Researcher: One tryptophan stands out on this target, the YdhG-like domain-containing protein from Methanobacterium. It sits in a loop, between a lysine and an asparagine. The binder is an 88-residue minibinder.
Target sequence: MKKLPLRVDVQEYLTSYDLPQKKIALKIRKKIFDIDSDLDEEIKWNNLTYRKKRPLFGIVIHKNHINLEFWQGTLLKDPDNLIEGTGKKIRHYKIRHYKIRNEDDINIHLEDFIKQAISLDSKP
Starting design: MSILERLLARARELAESPDPEVREKARRLLAMYESGRYSPGGEENATPESVLEYMEARGIDVDNPSVEDVLRVLAAVLPATPEERRRQ

The two are predicted to dock like this:
Amino acid sequence: MKKLPLRVDVQEYLTSYDLPQKKIALKIRKKIFDIDSDLDEEIKWNNLTYRKKRPLFGIVIHKNHINLEFWQGTLLKDPDNLIEGTGKKIRHYKIRHYKIRNEDDINIHLEDFIKQAISLDSKP
Amino acid sequence: MSILERLLARARELAESPDPEVREKARRLLAMYESGRYSPGGEENATPESVLEYMEARGIDVDNPSVEDVLRVLAAVLPATPEERRRQ
């Protein structure tokens, strides 16, 4: 039995957003929990944020797309150059994102990035 | 003074900036803070601990943040209404 109610606070948060972005965000959210059901979800910094020991990634909803923002993004292996963003301070800025414009972008590449990000949390 | 209080104090200075874009942004952020209106999870954003975590994750200099960084951090940590979130 896997169909739990959507958290009330997440449901209220998503009323800020219209279709299709709301539907796409919920699908990304489901994929995240399918990969690792133990992630802590917070509504933080005005986004849906996912953490274990530290923040790992967040669903950032924009008008015409969604970014899955990776907090250790420079550490992700990305041979197909699917990760966007720049480090503005070479030593310190590590945020990168994967852009989701539609449901086709919720695919095996996104799953791989999520798994990589989670595996980085085991490091000190 | 907490990092949040320091950023707010800096924003009050920026609300008098000769740069109209900086001035308008700073005034808007201060109005958001003073309104006290919150969405789910918003109150947790506006703590010194949450601010520090956000700044460290972005590599922002906690001791000497740029004008752009002050405004960016406050925009991320201050509670927003649903309407305000849509503008982002």
What surrounds that tryptophan in the starting complex?

Modeller: It is the target's Trp45, and three binder side chains pack on it: Asn45, Glu53 and Tyr54. Binder Ser50 adds a hydrogen bond. Elsewhere, binder Arg58 reaches the target's Trp71, Tyr93 and Ile95, and binder Arg85 reaches its Tyr13, Ser16 and Tyr17. Nothing here has been measured: the structures and the effects of every substitution come from a prediction model.

Researcher: The first candidate is R85M, on the binder's last helix. Is it harmful or helpful?

Modeller: Harmful, by the prediction, so the starting design remains the current lead. Arg85 packs on the target's Tyr13 and Tyr17 and hydrogen-bonds to Ser16. The model doesn't place the methionine variant reliably, so its new contacts can't be read. Methionine could still pack, but its side chain can't replace the hydrogen bond, which may be the cost.

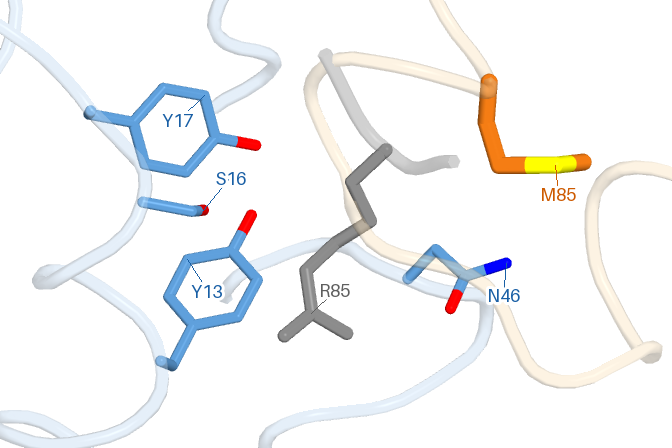
Close-up of R85M, with the old side chain in gray, the new one in orange and the target's Tyr13, Ser16, Tyr17 and Asn46 in blue. The close-ups each come from a single predicted structure, whose polar contacts are dashed; a bond that most other predictions lack is treated as absent in the text.

Researcher: Next is S50W/G59N/P82H. Does it retain less affinity for the target than the current lead?

Modeller: Yes, far less is predicted, and the lead stands. Ser50, on helix 3, hydrogen-bonds to the target's Trp45. Gly59 and Pro82 only graze His92 and Ser16. No replacement has a dependable position. Tryptophan is much bulkier than serine and may not fit there, but the three changes can't be separated.

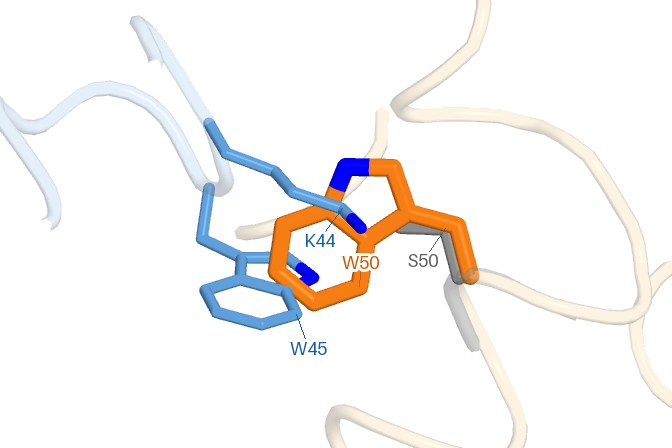
Close-up of S50W, laid onto the earlier design's pose, with the target's Lys44 and Trp45.

Researcher: How does binding shift, if at all, with E53D/Y54P/A76I?

Modeller: It shifts sharply downward in the model, and the lead is unchanged. On helix 3, Glu53 forms salt bridges with the target's Lys44 and Arg51 and packs on Trp45, where Tyr54 packs too. On helix 4, Ala76 gives a backbone hydrogen bond to Asn46. The variant's own contacts are unresolved. Proline tends to disrupt helices, so Y54P is a plausible culprit, though not an isolated one.

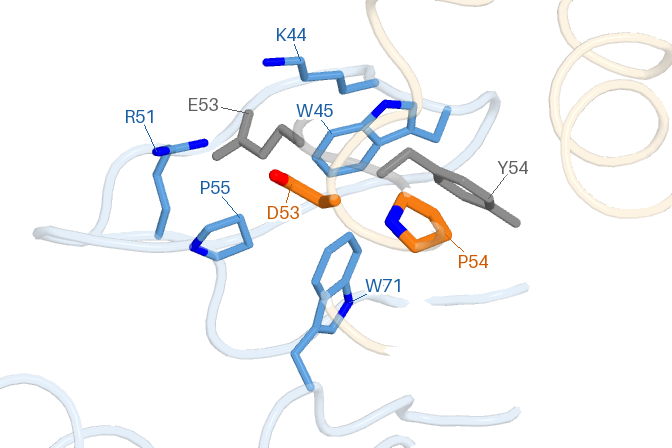
Close-up of E53D/Y54P, laid onto the earlier design's pose, with the target's Lys44, Trp45, Arg51, Pro55 and Trp71.

Researcher: Describe how the D61N/L78K/P82K variant binds compared with the current lead.

Modeller: It is expected to bind about as well, so it doesn't replace the lead. Asp61, in a loop, has no steady contact before or after. Leu78 loses its backbone hydrogen bond to the target's Asn46, and Pro82 loses a glancing touch on Ser16. The binder also settles into a different pose, and these contacts don't explain why the prediction holds level.

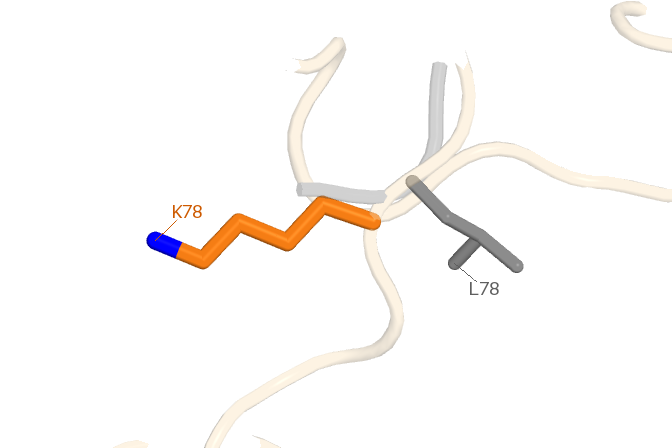
Close-up of L78K, with no target residue close enough to be drawn.

Researcher: Is N45E/S50E/A76F a stronger or weaker binder than the current lead?

Modeller: Much weaker, as modelled, and the lead carries on. Asn45, in a loop, packs on the target's Lys44 and Trp45, and its side chain hydrogen-bonds to the backbone of Trp45. Ser50 also bonds to Trp45, and Ala76 to Asn46 through its backbone. None of the new side chains is placed with confidence. Phenylalanine is far larger than alanine and may crowd position 76, but the glutamates could share the blame.

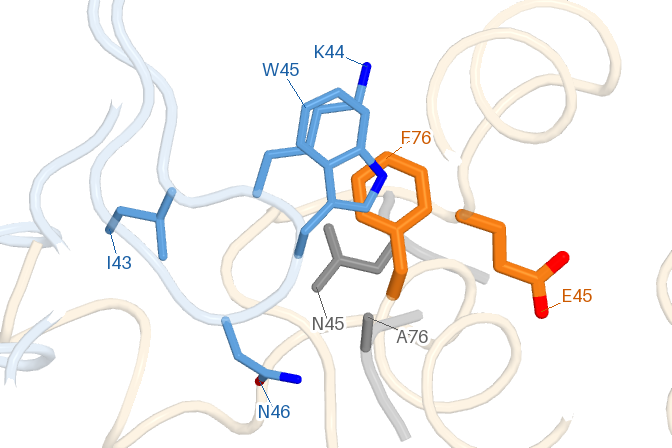
Close-up of N45E/A76F, laid onto the earlier design's pose, with the target's Ile43, Lys44, Trp45 and Asn46.

Researcher: Now D61E alone. Harmful or helpful?

Modeller: Neither, according to the prediction, and the lead stays put. Asp61 has no steady contact with the target, and neither does glutamate. The negative charge is kept, which fits the lack of change.

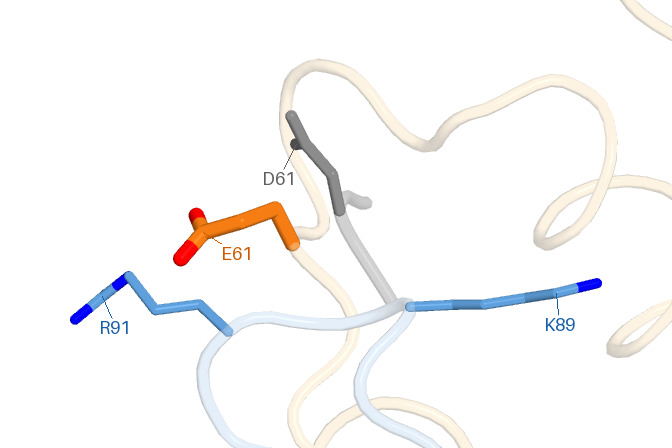
Close-up of D61E, with the target's Lys89 and Arg91.

Researcher: Does N45R/I60N/L78Q retain less affinity than the current lead?

Modeller: Yes, it is predicted to retain less, and the lead holds. Asn45 gives up its place against the target's Lys44 and Trp45, and Leu78 its backbone bond to Asn46. Ile60 has no steady contact to lose. The variant's interface isn't settled. Arginine beside Lys44 would set two positive charges close together, a possible reason among three changes.

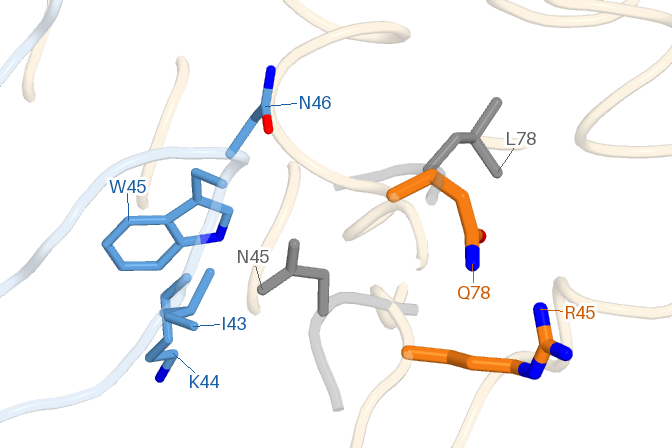
Close-up of N45R/L78Q, with the target's Ile43, Lys44, Trp45 and Asn46.

Researcher: Back to position 61, with D61L. How does binding shift, if at all?

Modeller: It shifts far downward in the prediction, and the lead is kept. Asp61 makes no steady contact, so the contacts don't explain this, and leucine's position is uncertain. Leucine is greasy where aspartate is polar. Glutamate holds level here, as does asparagine in company, so the loop may simply need a polar side chain.

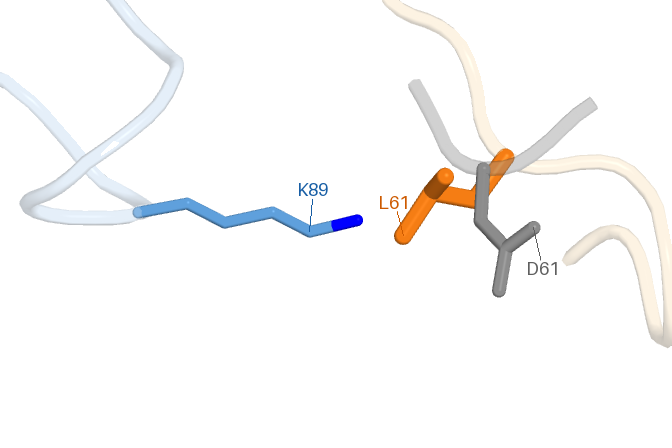
Close-up of D61L, laid onto the earlier design's pose, with the target's Lys89.

Researcher: Describe how P40L/E53K/R85D binds compared with the current lead.

Modeller: Much more weakly, the model suggests, so the lead survives. Pro40 packs on the target's Glu12, Glu53 pairs with Lys44 and Arg51, and Arg85 contacts Tyr13, Ser16 and Tyr17. The replacements can't be placed reliably. Lysine at 53 would turn an attraction to two positive residues into repulsion, which probably hurts, though the other two changes may as well.

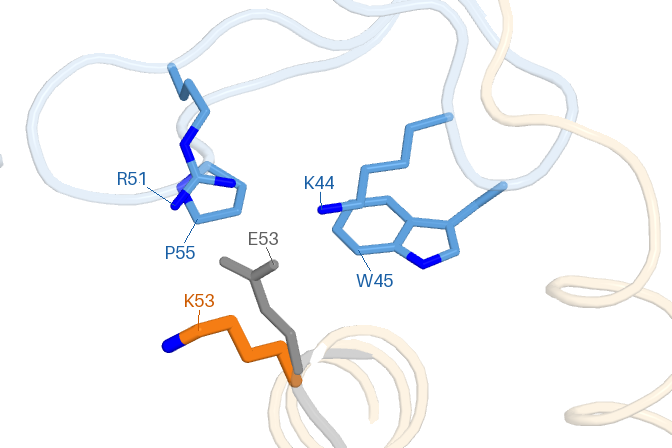
Close-up of E53K, laid onto the earlier design's pose, with the target's Lys44, Trp45, Arg51 and Pro55.

Researcher: Is R58M, on helix 3, a stronger or weaker binder than the current lead?

Modeller: Stronger, by prediction, and it becomes the current lead. Arg58 has a salt bridge with the target's Glu69 and packs on Trp71, Tyr93 and Ile95. Met58 drops the salt bridge but keeps all three packing contacts. Around Tyr93, binder Ile60 and Glu68 now pack, and binder Asp69 forms a hydrogen bond. An uncharged, flexible side chain seems to suit this largely greasy patch better.

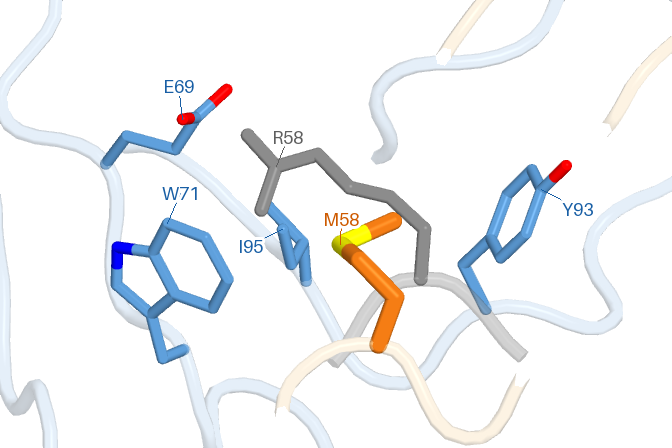
Close-up of R58M, with the target's Glu69, Trp71, Tyr93 and Ile95.

Researcher: On that new lead, is E53P/D69K/Q88M harmful or helpful?

Modeller: Very harmful, the prediction says, so the R58M design stays in front. Glu53 has its salt bridges to the target's Lys44 and Arg51, Asp69 its hydrogen bond to Tyr93, and Gln88 a backbone hydrogen bond to His62. None of the replacements has a trustworthy position. Proline within helix 3 is a likely problem, but this candidate can't prove it.

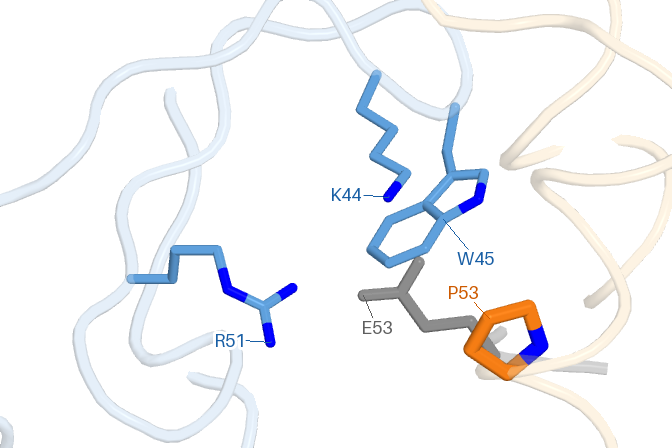
Close-up of E53P, laid onto the earlier design's pose, with the target's Lys44, Trp45 and Arg51.

Researcher: Then Q88M by itself. Does it retain less affinity than the current lead?

Modeller: No, it is predicted to retain about the same, and the lead remains. The backbone bond to the target's His62 disappears, as does Glu68's packing on Tyr93, while Ser50 gains a backbone bond to Trp45. These small losses and gains may offset each other. Q88M alone therefore doesn't account for the previous candidate's large drop.

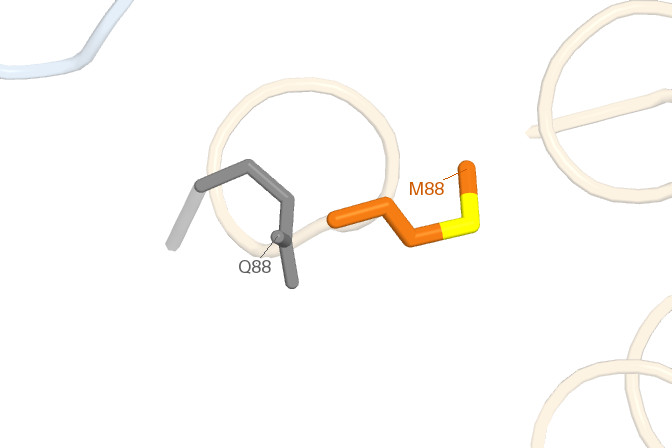
Close-up of Q88M, the old binder laid onto the new pose, with no target residue close enough to be drawn.

Researcher: How does binding shift, if at all, with Y54W/E68I/R86K?

Modeller: Far downward, as computed, and the lead doesn't change. Tyr54 packs on the target's Trp45 and Trp71, and Glu68 on His92 and Tyr93. Arg86's side chain bonds to the backbone of Ser16, and its own backbone to that of Lys63. The new contacts are unclear. Tryptophan stays aromatic and lysine stays positive, so the contacts don't show which change does the damage.

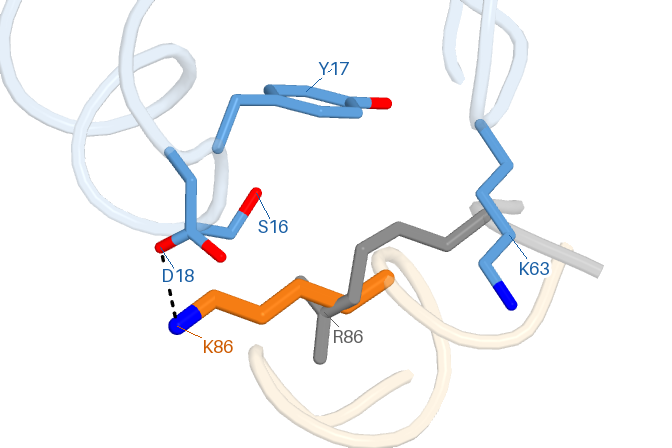
Close-up of R86K, with the target's Ser16, Tyr17, Asp18 and Lys63.

Researcher: Describe how E53R/A80E/R86H binds compared with the current lead.

Modeller: Far more weakly, in the model's estimate, and the lead persists. Glu53 gives up its salt bridges to the target's Lys44 and Arg51, Ala80 its backbone bond to Asn46, and Arg86 its bonds at Ser16 and Lys63. Again the variant's interface is unresolved. Arginine at 53 would meet like charge, a probable but unisolated cause.

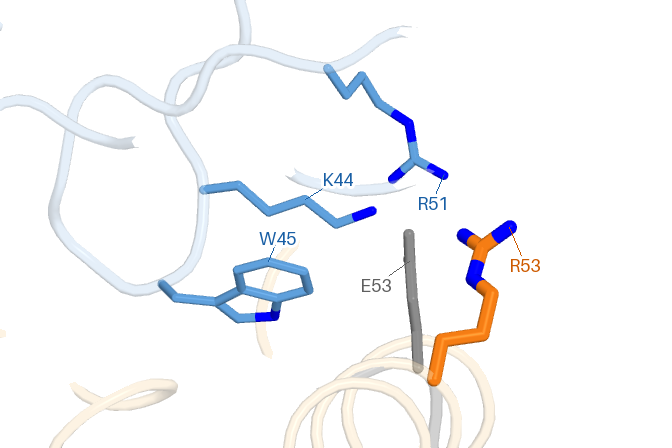
Close-up of E53R, laid onto the earlier design's pose, with the target's Lys44, Trp45 and Arg51.

Researcher: Is G41F/A57G/T81D a stronger or weaker binder than the current lead?

Modeller: Stronger, the prediction indicates, and it takes over as the lead. Gly41, in a loop, only brushes the target's Ile43, whereas Phe41 packs on Glu12, Tyr13 and Ile43. There are losses: Gly57 merely skims Trp71, Met58 no longer packs there, and Pro40 leaves Glu12. Position 81 has no steady contact either way. Phenylalanine's large aromatic surface may outweigh the losses, but the trio isn't split.

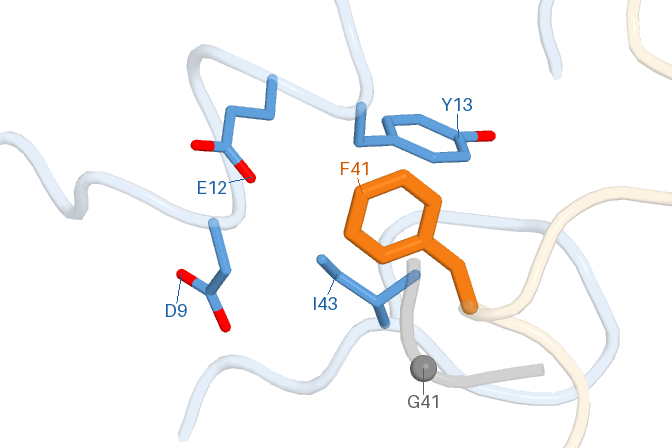
Close-up of G41F, with the target's Asp9, Glu12, Tyr13 and Ile43.

Researcher: On that lead, is M32R/V51I/P82S harmful or helpful?

Modeller: Helpful, by the model's reckoning, so it becomes the lead. Arg32 just grazes the target's Asn46, Ile51 touches nothing steadily, and Ser82 packs on Ser16 as Pro82 does. The gains lie elsewhere: Ala80 has a backbone bond to Asn46, and Arg85 packs on Tyr13 and Tyr17. How the three substitutions bring this about isn't clear from the contacts.

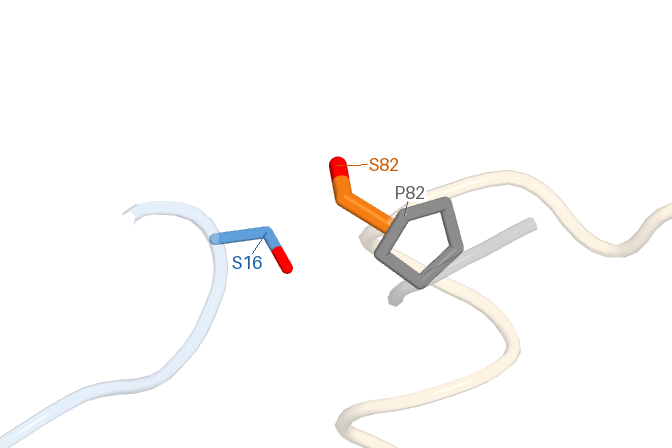
Close-up of P82S, with the target's Ser16.

Researcher: Which design stands best overall?

Modeller: That last one, predicted to bind far better than the starting design.
Final design: MSILERLLARARELAESPDPEVREKARRLLARYESGRYSPFGEENATPESILEYMEGMGIDVDNPSVEDVLRVLAAVLPADSEERRRQ

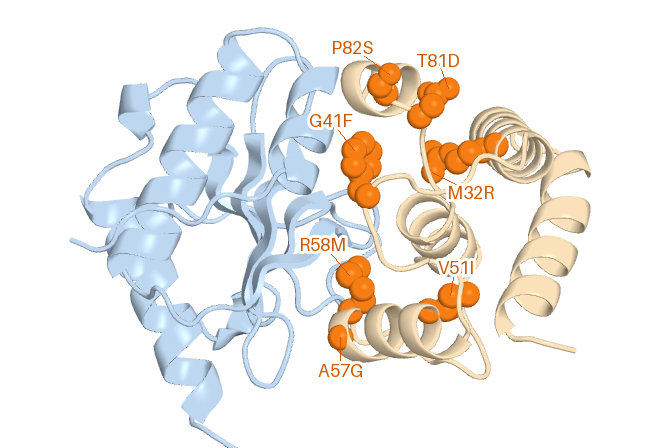
The whole final complex, target in pale blue and binder in pale orange, with side chains that differ from the start as orange spheres.

Researcher: So what does this target want from a binder?

Modeller: The predictions favor these features, many of them tested only in combination.

Around the target's Trp45, keep Glu53, which also answers Lys44 and Arg51. Aspartate, lysine, arginine and proline there all appear in much weaker candidates, always alongside other changes. Keep Asn45, Ser50 and Tyr54 as well, with the same caveat.

At 58, facing Trp71, Tyr93 and Ile95, methionine beats arginine in a direct comparison. Nearby, polar Asp69 hydrogen-bonds to Tyr93. At 41, a large aromatic looks promising against Tyr13 and Ile43.

By Tyr13, Ser16 and Tyr17, Arg85 both packs and hydrogen-bonds, and losing it alone costs predicted binding. Arg86 supports it at Ser16. Along Asn46, binder backbone does the work, so a small residue such as Ala76 seems safest.

Avoid proline within helix 3, positive charge facing Lys44 and Arg51, and leucine at 61, even though that position touches nothing. Position 88 tolerates methionine.